# Reviewing swaps in a minibinder against enoyl-CoA hydratase

Target, a chordate enoyl-CoA hydratase: MPIPTIAALDAFALGGGLDWAMGHDATPAAEVEMMGVTETKLAIIPGGGGTQNLTRLVGVGKAKELAFTARMIDGKEAERIGLVNRSVPQNESGDAAYQAALDLAREIKPNGPIALRMAKTAINYGSEVDLSTALAIEQMCYAQVIPTEDRMEGLMAFMQKRKPEYTGN

Starting minibinder, 78 residues: MSTVLDRIRRAARRLFAEHGDTDDRGIIVINLRPDGEAIVHRDLRLLPDGTPRSVSLRYRLEDVARGILRPIETRVIP

All structures and outcomes here are computed, not measured, with each effect judged by comparing predicted interfaces.

## Design 1: D24→E/R45→Q

Predicted binding is reduced by D24→E/R45→Q. In a binder loop, D24 rests against target P2, whereas the longer E24 only brushes target I3. Binder position 45 grazes target K109 before and after, and binder I27 loses its packing on that lysine. The lost packing may explain the drop, though neither swap is isolated. The starting design remains the incumbent.

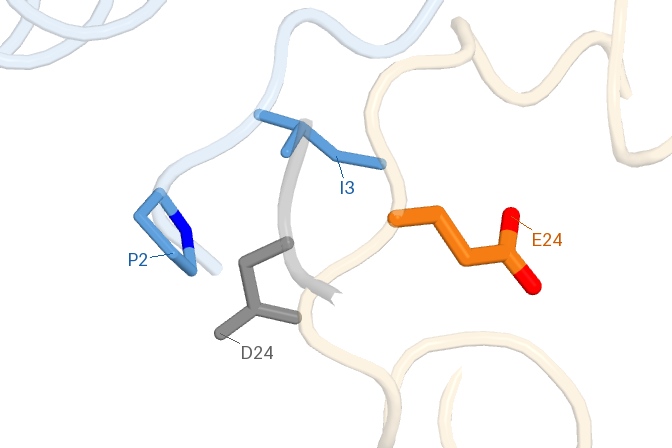
D24→E near target P2 and I3, with the old side chain gray, the new one orange and target residues blue. These views use one predicted model apiece and draw its polar contacts as dashes; only those that persist from model to model count as bonds in the text.

## Design 2: L32→K/I39→R/D43→K

L32→K/I39→R/D43→K is computed to be highly unfavorable, and no reliable complex emerges. In the incumbent, L32 on the first strand pairs with the target backbone and packs against target L9 and W20, while I39 on the second strand meets target Y98. Charges probably suit neither hydrophobic site, and binder K43 could repel target K109.

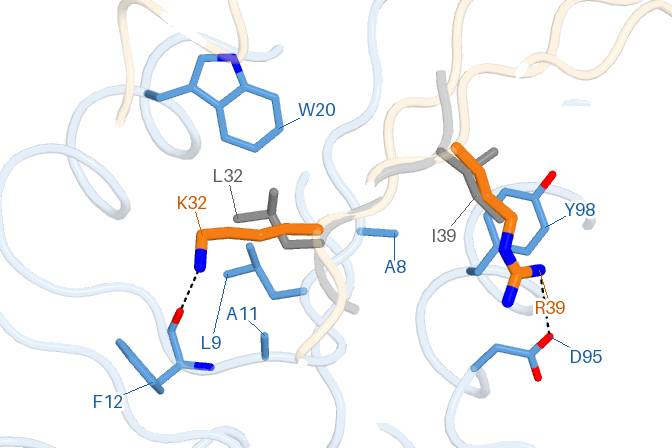
L32→K/I39→R with target residues including L9, W20 and Y98.

## Design 3: N31→I

With N31→I alone, predicted affinity is far lower. Binder N31, on the first strand, hydrogen-bonds to target D10 and the backbone of A8 while lying against Y98. An isoleucine side chain cannot form those bonds, which may be why the binder no longer docks convincingly.

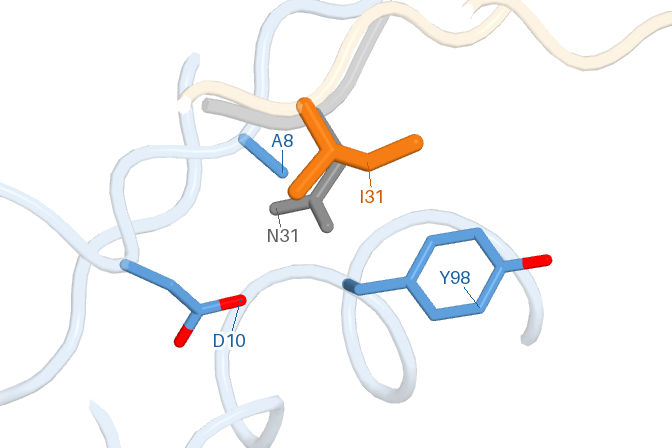
N31→I with target A8, D10 and Y98.

## Design 4: M1→L/V29→E/S56→W

M1→L/V29→E/S56→W sharply reduces predicted binding and leaves the binder's placement uncertain. Binder V29 nestles among target I6, Y98 and A101, where burying a carboxylate should be costly. Binder M1 and S56 hardly reach the target, so V29→E is the likeliest cause, though it is not tested alone.

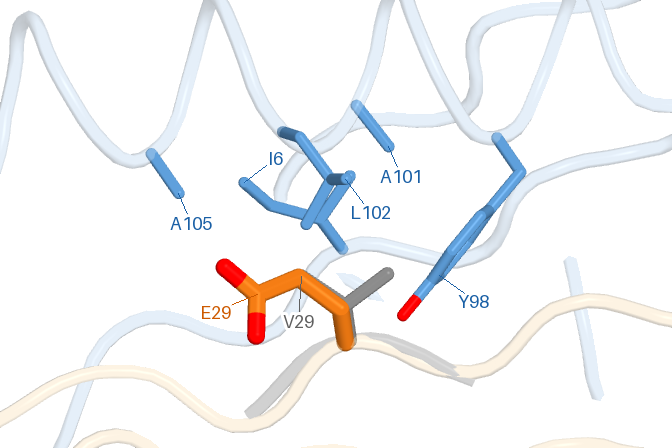
V29→E among target I6, Y98, A101, L102 and A105.

## Design 5: D24→E/D43→F/R45→Q

Predicted affinity is higher with D24→E/D43→F/R45→Q, and this design becomes the incumbent. On the binder's second strand, D43 meets only target K109, but F43 spreads across A105, R106 and K109 of the target helix. Binder E24 and Q45 make only glancing contacts. Hydrogen bonds also appear from the binder's R25 backbone to target K109 and from binder H41 to target Y98.

Design 1 carries the same swaps except D43→F, so the phenylalanine earns the credit in this background. Its ring plausibly suits the alanine and the aliphatic stems of the basic residues.

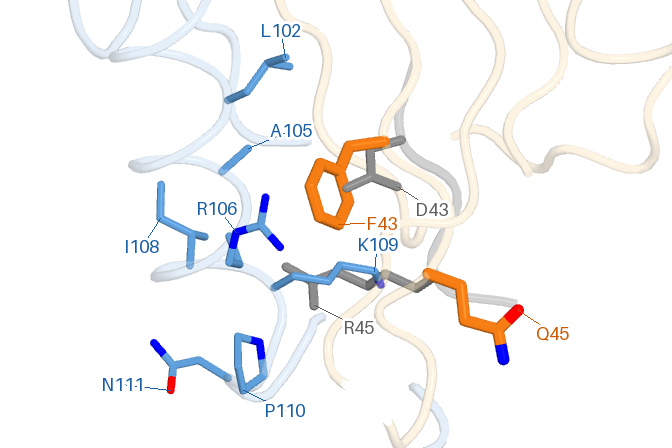
D43→F/R45→Q beside target residues including A105, R106 and K109.

## Design 6: L5→M/L32→F

The pair L5→M/L32→F is computed to be strongly unfavorable, with no dependable bound structure. Binder L5, on the helix, and L32 both lean on target W20. The replacements are still hydrophobic, which suggests that shape matters here, although either swap could be responsible.

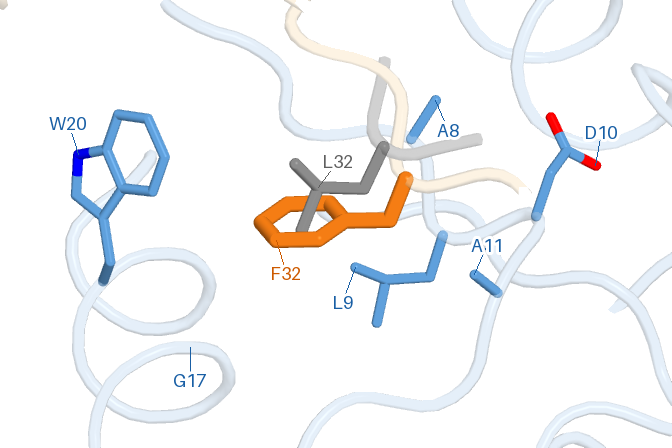
L32→F with target residues including L9, A11 and W20.

## Design 7: H41→F

H41→F gives much lower predicted affinity. Binder H41, on the second strand, packs against target Y98 and L102 and hydrogen-bonds to Y98. Phenylalanine's larger, nonpolar ring may fit poorly and cannot keep that bond, but the modelled complex is too uncertain to confirm a cause.

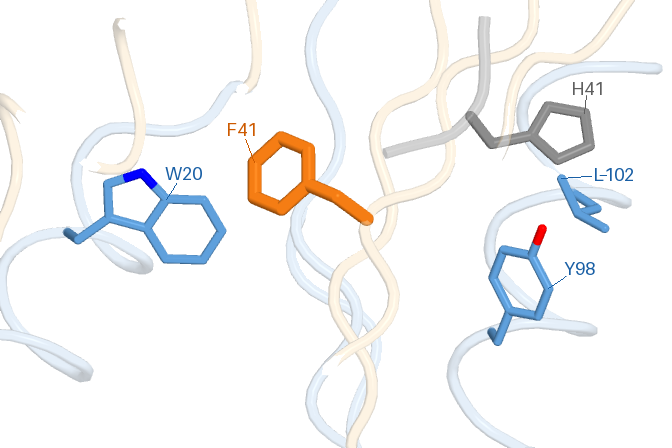
H41→F laid onto the incumbent's pose, with target W20, Y98 and L102.

## Design 8: L44→F

L44→F improves predicted binding and is carried forward. Binder L44, on the second strand, has a backbone hydrogen bond to target K109, whereas F44 scarcely reaches it. The neighbors rearrange: binder F43 trades target K109 for L102, binder Q45 settles against target P113, and binder R25 loses its bond to K109. The benefit therefore seems indirect.

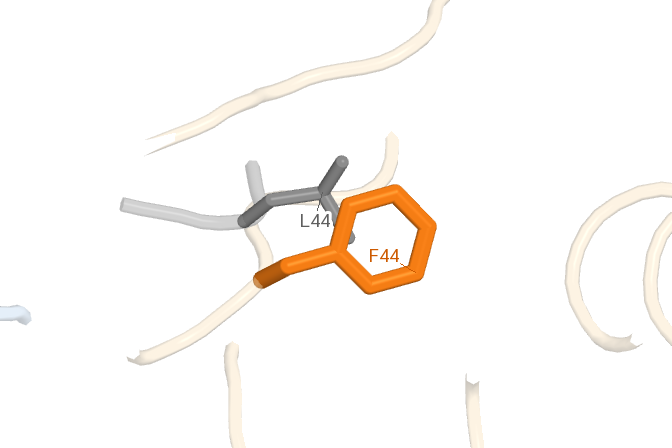
L44→F, with no target residue near enough to be drawn.

## Design 9: L15→Y/L46→A

L15→Y/L46→A is computed to be favorable, and both swaps join the incumbent. Position 15 on the binder helix has no persistent target contact with either residue, and loop position 46 rests on target T167 before and after. The contacts do not explain the gain.

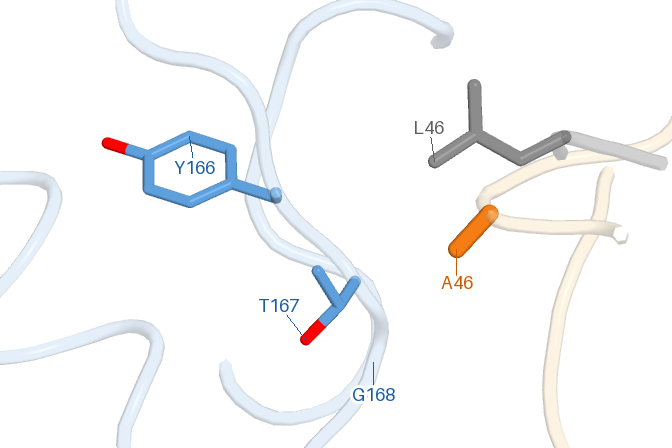
L46→A beside target Y166, T167 and G168.

## Design 10: E24→D/I27→D/N31→T

Predicted binding falls steeply with E24→D/I27→D/N31→T, and no trustworthy pose remains. In the incumbent, E24 now lies against target R117 with a backbone hydrogen bond, and first-strand I27 sits among target P4, A105, I108 and K109. Aspartate at 27 would put charge in a largely nonpolar pocket, while threonine may not reproduce binder N31's hydrogen bonds. Their effects cannot be separated.

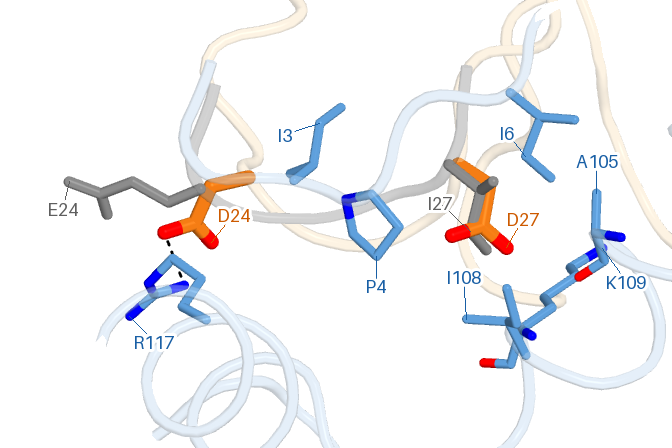
E24→D/I27→D with target residues including P4, I108 and R117.

## Design 11: D6→S/L32→Y/H41→G

For D6→S/L32→Y/H41→G, predicted affinity is far lower. Binder Y32 keeps the backbone pairing and packs against target L9 and W20, and S6 gives up only a faint touch on W20. Binder G41, however, loses the histidine's hold on target Y98 and L102, and contacts with target G17, R106 and R117 are lost elsewhere. Removing the histidine is a plausible cause, though the bulkier tyrosine may contribute.

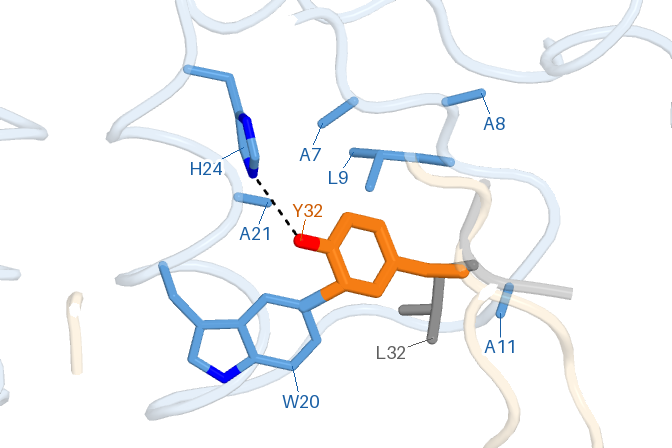
L32→Y with target residues including L9, W20 and H24.

## Design 12: R33→V

The single swap R33→V is computed to be unfavorable. Binder R33, on the first strand, skims target D10, A11, S93, D95 and Y98, while valine just reaches A11. Binder R9 gains packing on target W20, but binder L32 and F43 lose theirs on target L9 and R106, respectively. Arginine's charge may usefully complement the nearby aspartates even without close contact.

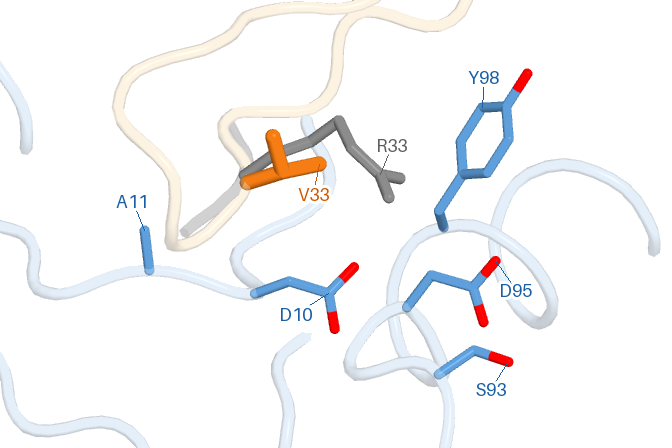
R33→V with target D10, A11, S93, D95 and Y98.

## Design 13: I27→A/R33→L/F43→R

I27→A/R33→L/F43→R greatly reduces predicted binding. Binder A27 meets target P4, I6 and A105 but no longer I108 or K109, and L33 only grazes target D10 and A11. Binder R43 gives up the ring's packing on the target helix and brings positive charge near K109. Hydrogen bonds from binder H41 and Q45 also disappear. A looser grip on that helix probably accounts for much of the decline.

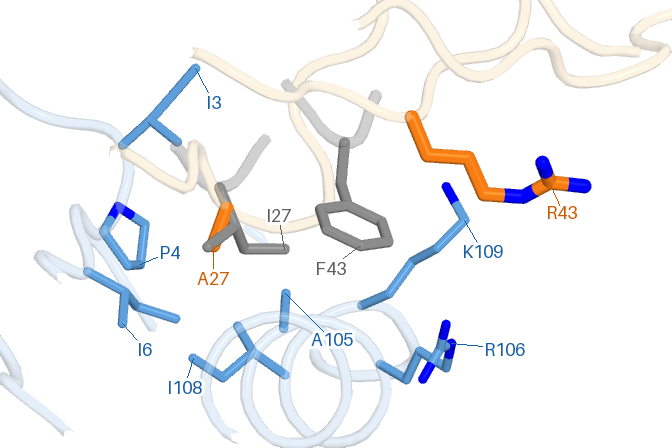
I27→A/F43→R with target residues including P4, A105, I108 and K109.

## Design 14: E24→D/I27→L/L32→E

Much lower predicted affinity follows from E24→D/I27→L/L32→E, and the binder cannot be placed reliably. Binder E32 would bring a carboxylate against target L9 and A11, the most evident mismatch. Shortening the binder side chain beside target R117, or changing the branching at position 27, could add to the cost.

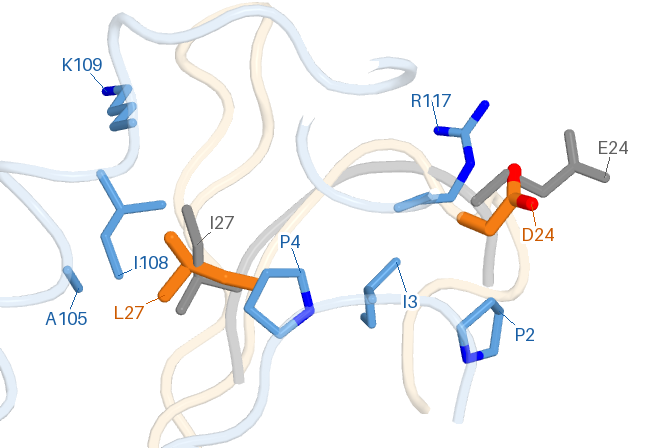
E24→D/I27→L with target residues including P4, I108 and R117.

## Design 15: D23→W

Predicted binding is essentially unchanged by D23→W, so the incumbent stays. Binder loop residue D23 lies against target M1 and P2, and tryptophan lies against M1 and I3. The larger side chain appears simply to exchange one peripheral contact for another.

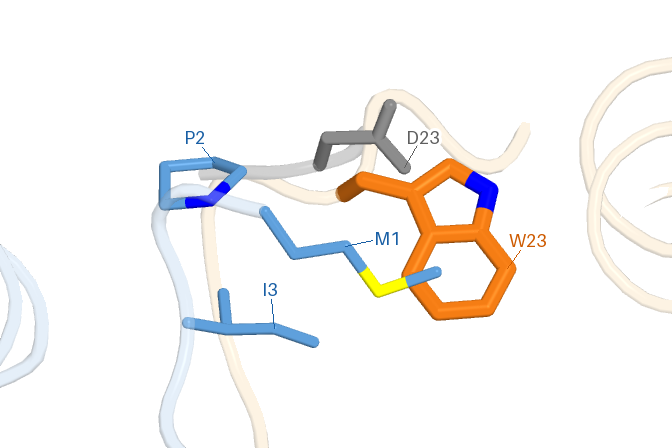
D23→W beside target M1, P2 and I3.

## Design 16: D6→A

D6→A is computed to be about neutral and is not retained. D6 on the binder helix only brushes target W20, and alanine makes no lasting contact, suggesting that this touch contributes little.

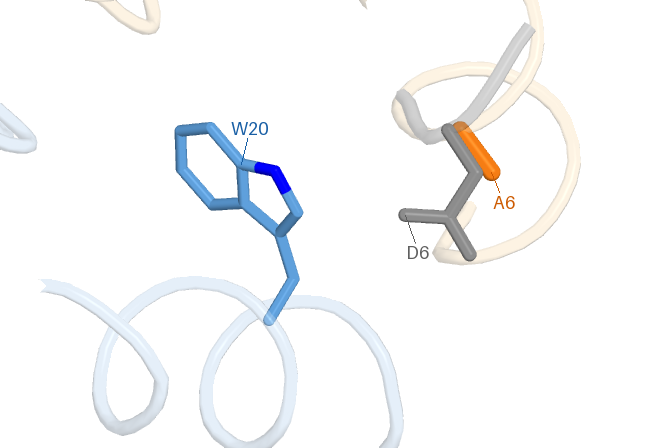
D6→A near target W20.

## Design 17: E24→Y/G26→Y

With E24→Y/G26→Y, predicted affinity is lower. Binder Y24 still packs against target R117 but lacks the backbone hydrogen bond. Binder Y26 rests on target I3, which glycine only grazes. The rings may distort this loop at a cost that outweighs the added packing, though neither is tested alone.

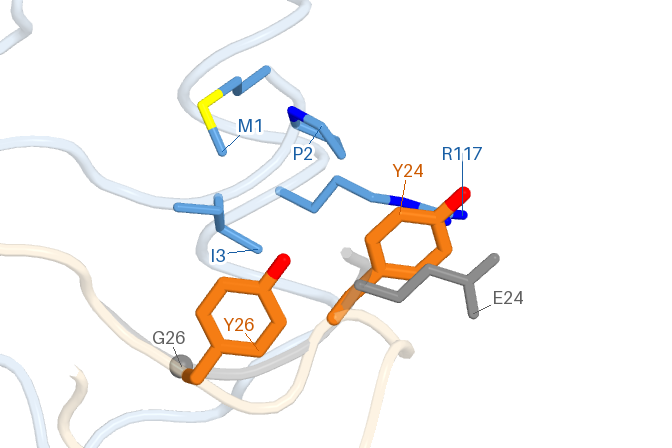
E24→Y/G26→Y with target M1, P2, I3 and R117.

## Design 18: M1→Q/E24→Q

M1→Q/E24→Q leaves predicted binding about the same, and the incumbent stands. Binder Q24 keeps the contacts with target R117 and adds a hydrogen bond. Binder Q1 exchanges packing on target G17 for light touches, while binder Q45 and A46 lose packing on target K109 and T167, respectively. Gains and losses may cancel.

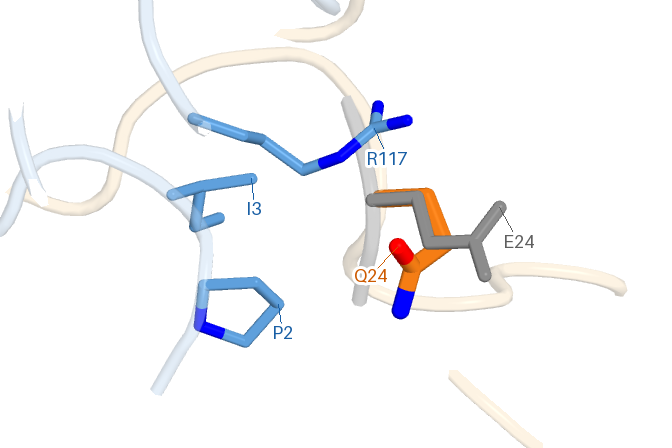
E24→Q with target P2, I3 and R117.

## The resulting design

Design 9 is the best overall. It carries L15→Y/D24→E/D43→F/L44→F/R45→Q/L46→A, with a confidently modelled interface and predicted binding far better than at the start.

Final sequence: MSTVLDRIRRAARRYFAEHGDTDERGIIVINLRPDGEAIVHRFFQALPDGTPRSVSLRYRLEDVARGILRPIETRVIP

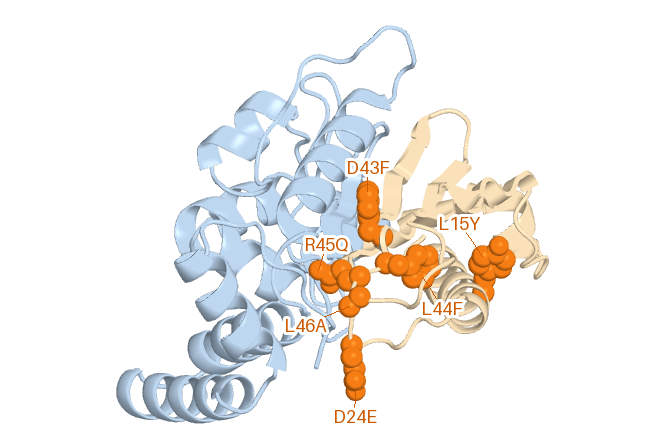
The final complex, with the target pale blue, the binder pale orange and side chains that differ from the start as orange spheres.

## What this target wants from a binder

The predictions favor a binder strand whose residues 28, 30 and 32 pair with the target backbone between P4 and A11. Along it, they favor aliphatic side chains: I27 toward target P4 and I108, V29 toward I6 and Y98, I30 toward W20, and L32 toward L9. Binder position 31 appears to need asparagine's hydrogen bonds, and arginine is preferred to valine at 33, near target D10 and D95.

The binder's second strand covers the target helix, where the predictions favor histidine at 41 against target Y98 and phenylalanine at 43 across target L102, A105 and R106. Binder F44 also helps, apparently through its neighbors. Binder positions 6 and 23 tolerate the swaps tried, and position 24 keeps its backbone bond to target R117 as glutamate or glutamine.

The predictions argue against charge at binder positions 27, 29 and 32, aromatic rings at 32, trimming 27 or 41, and basic residues at 43, although this evidence comes from combined swaps. The clearest single-swap warnings are N31→I and H41→F, each of which trades a hydrogen-bonding side chain for a purely hydrophobic one.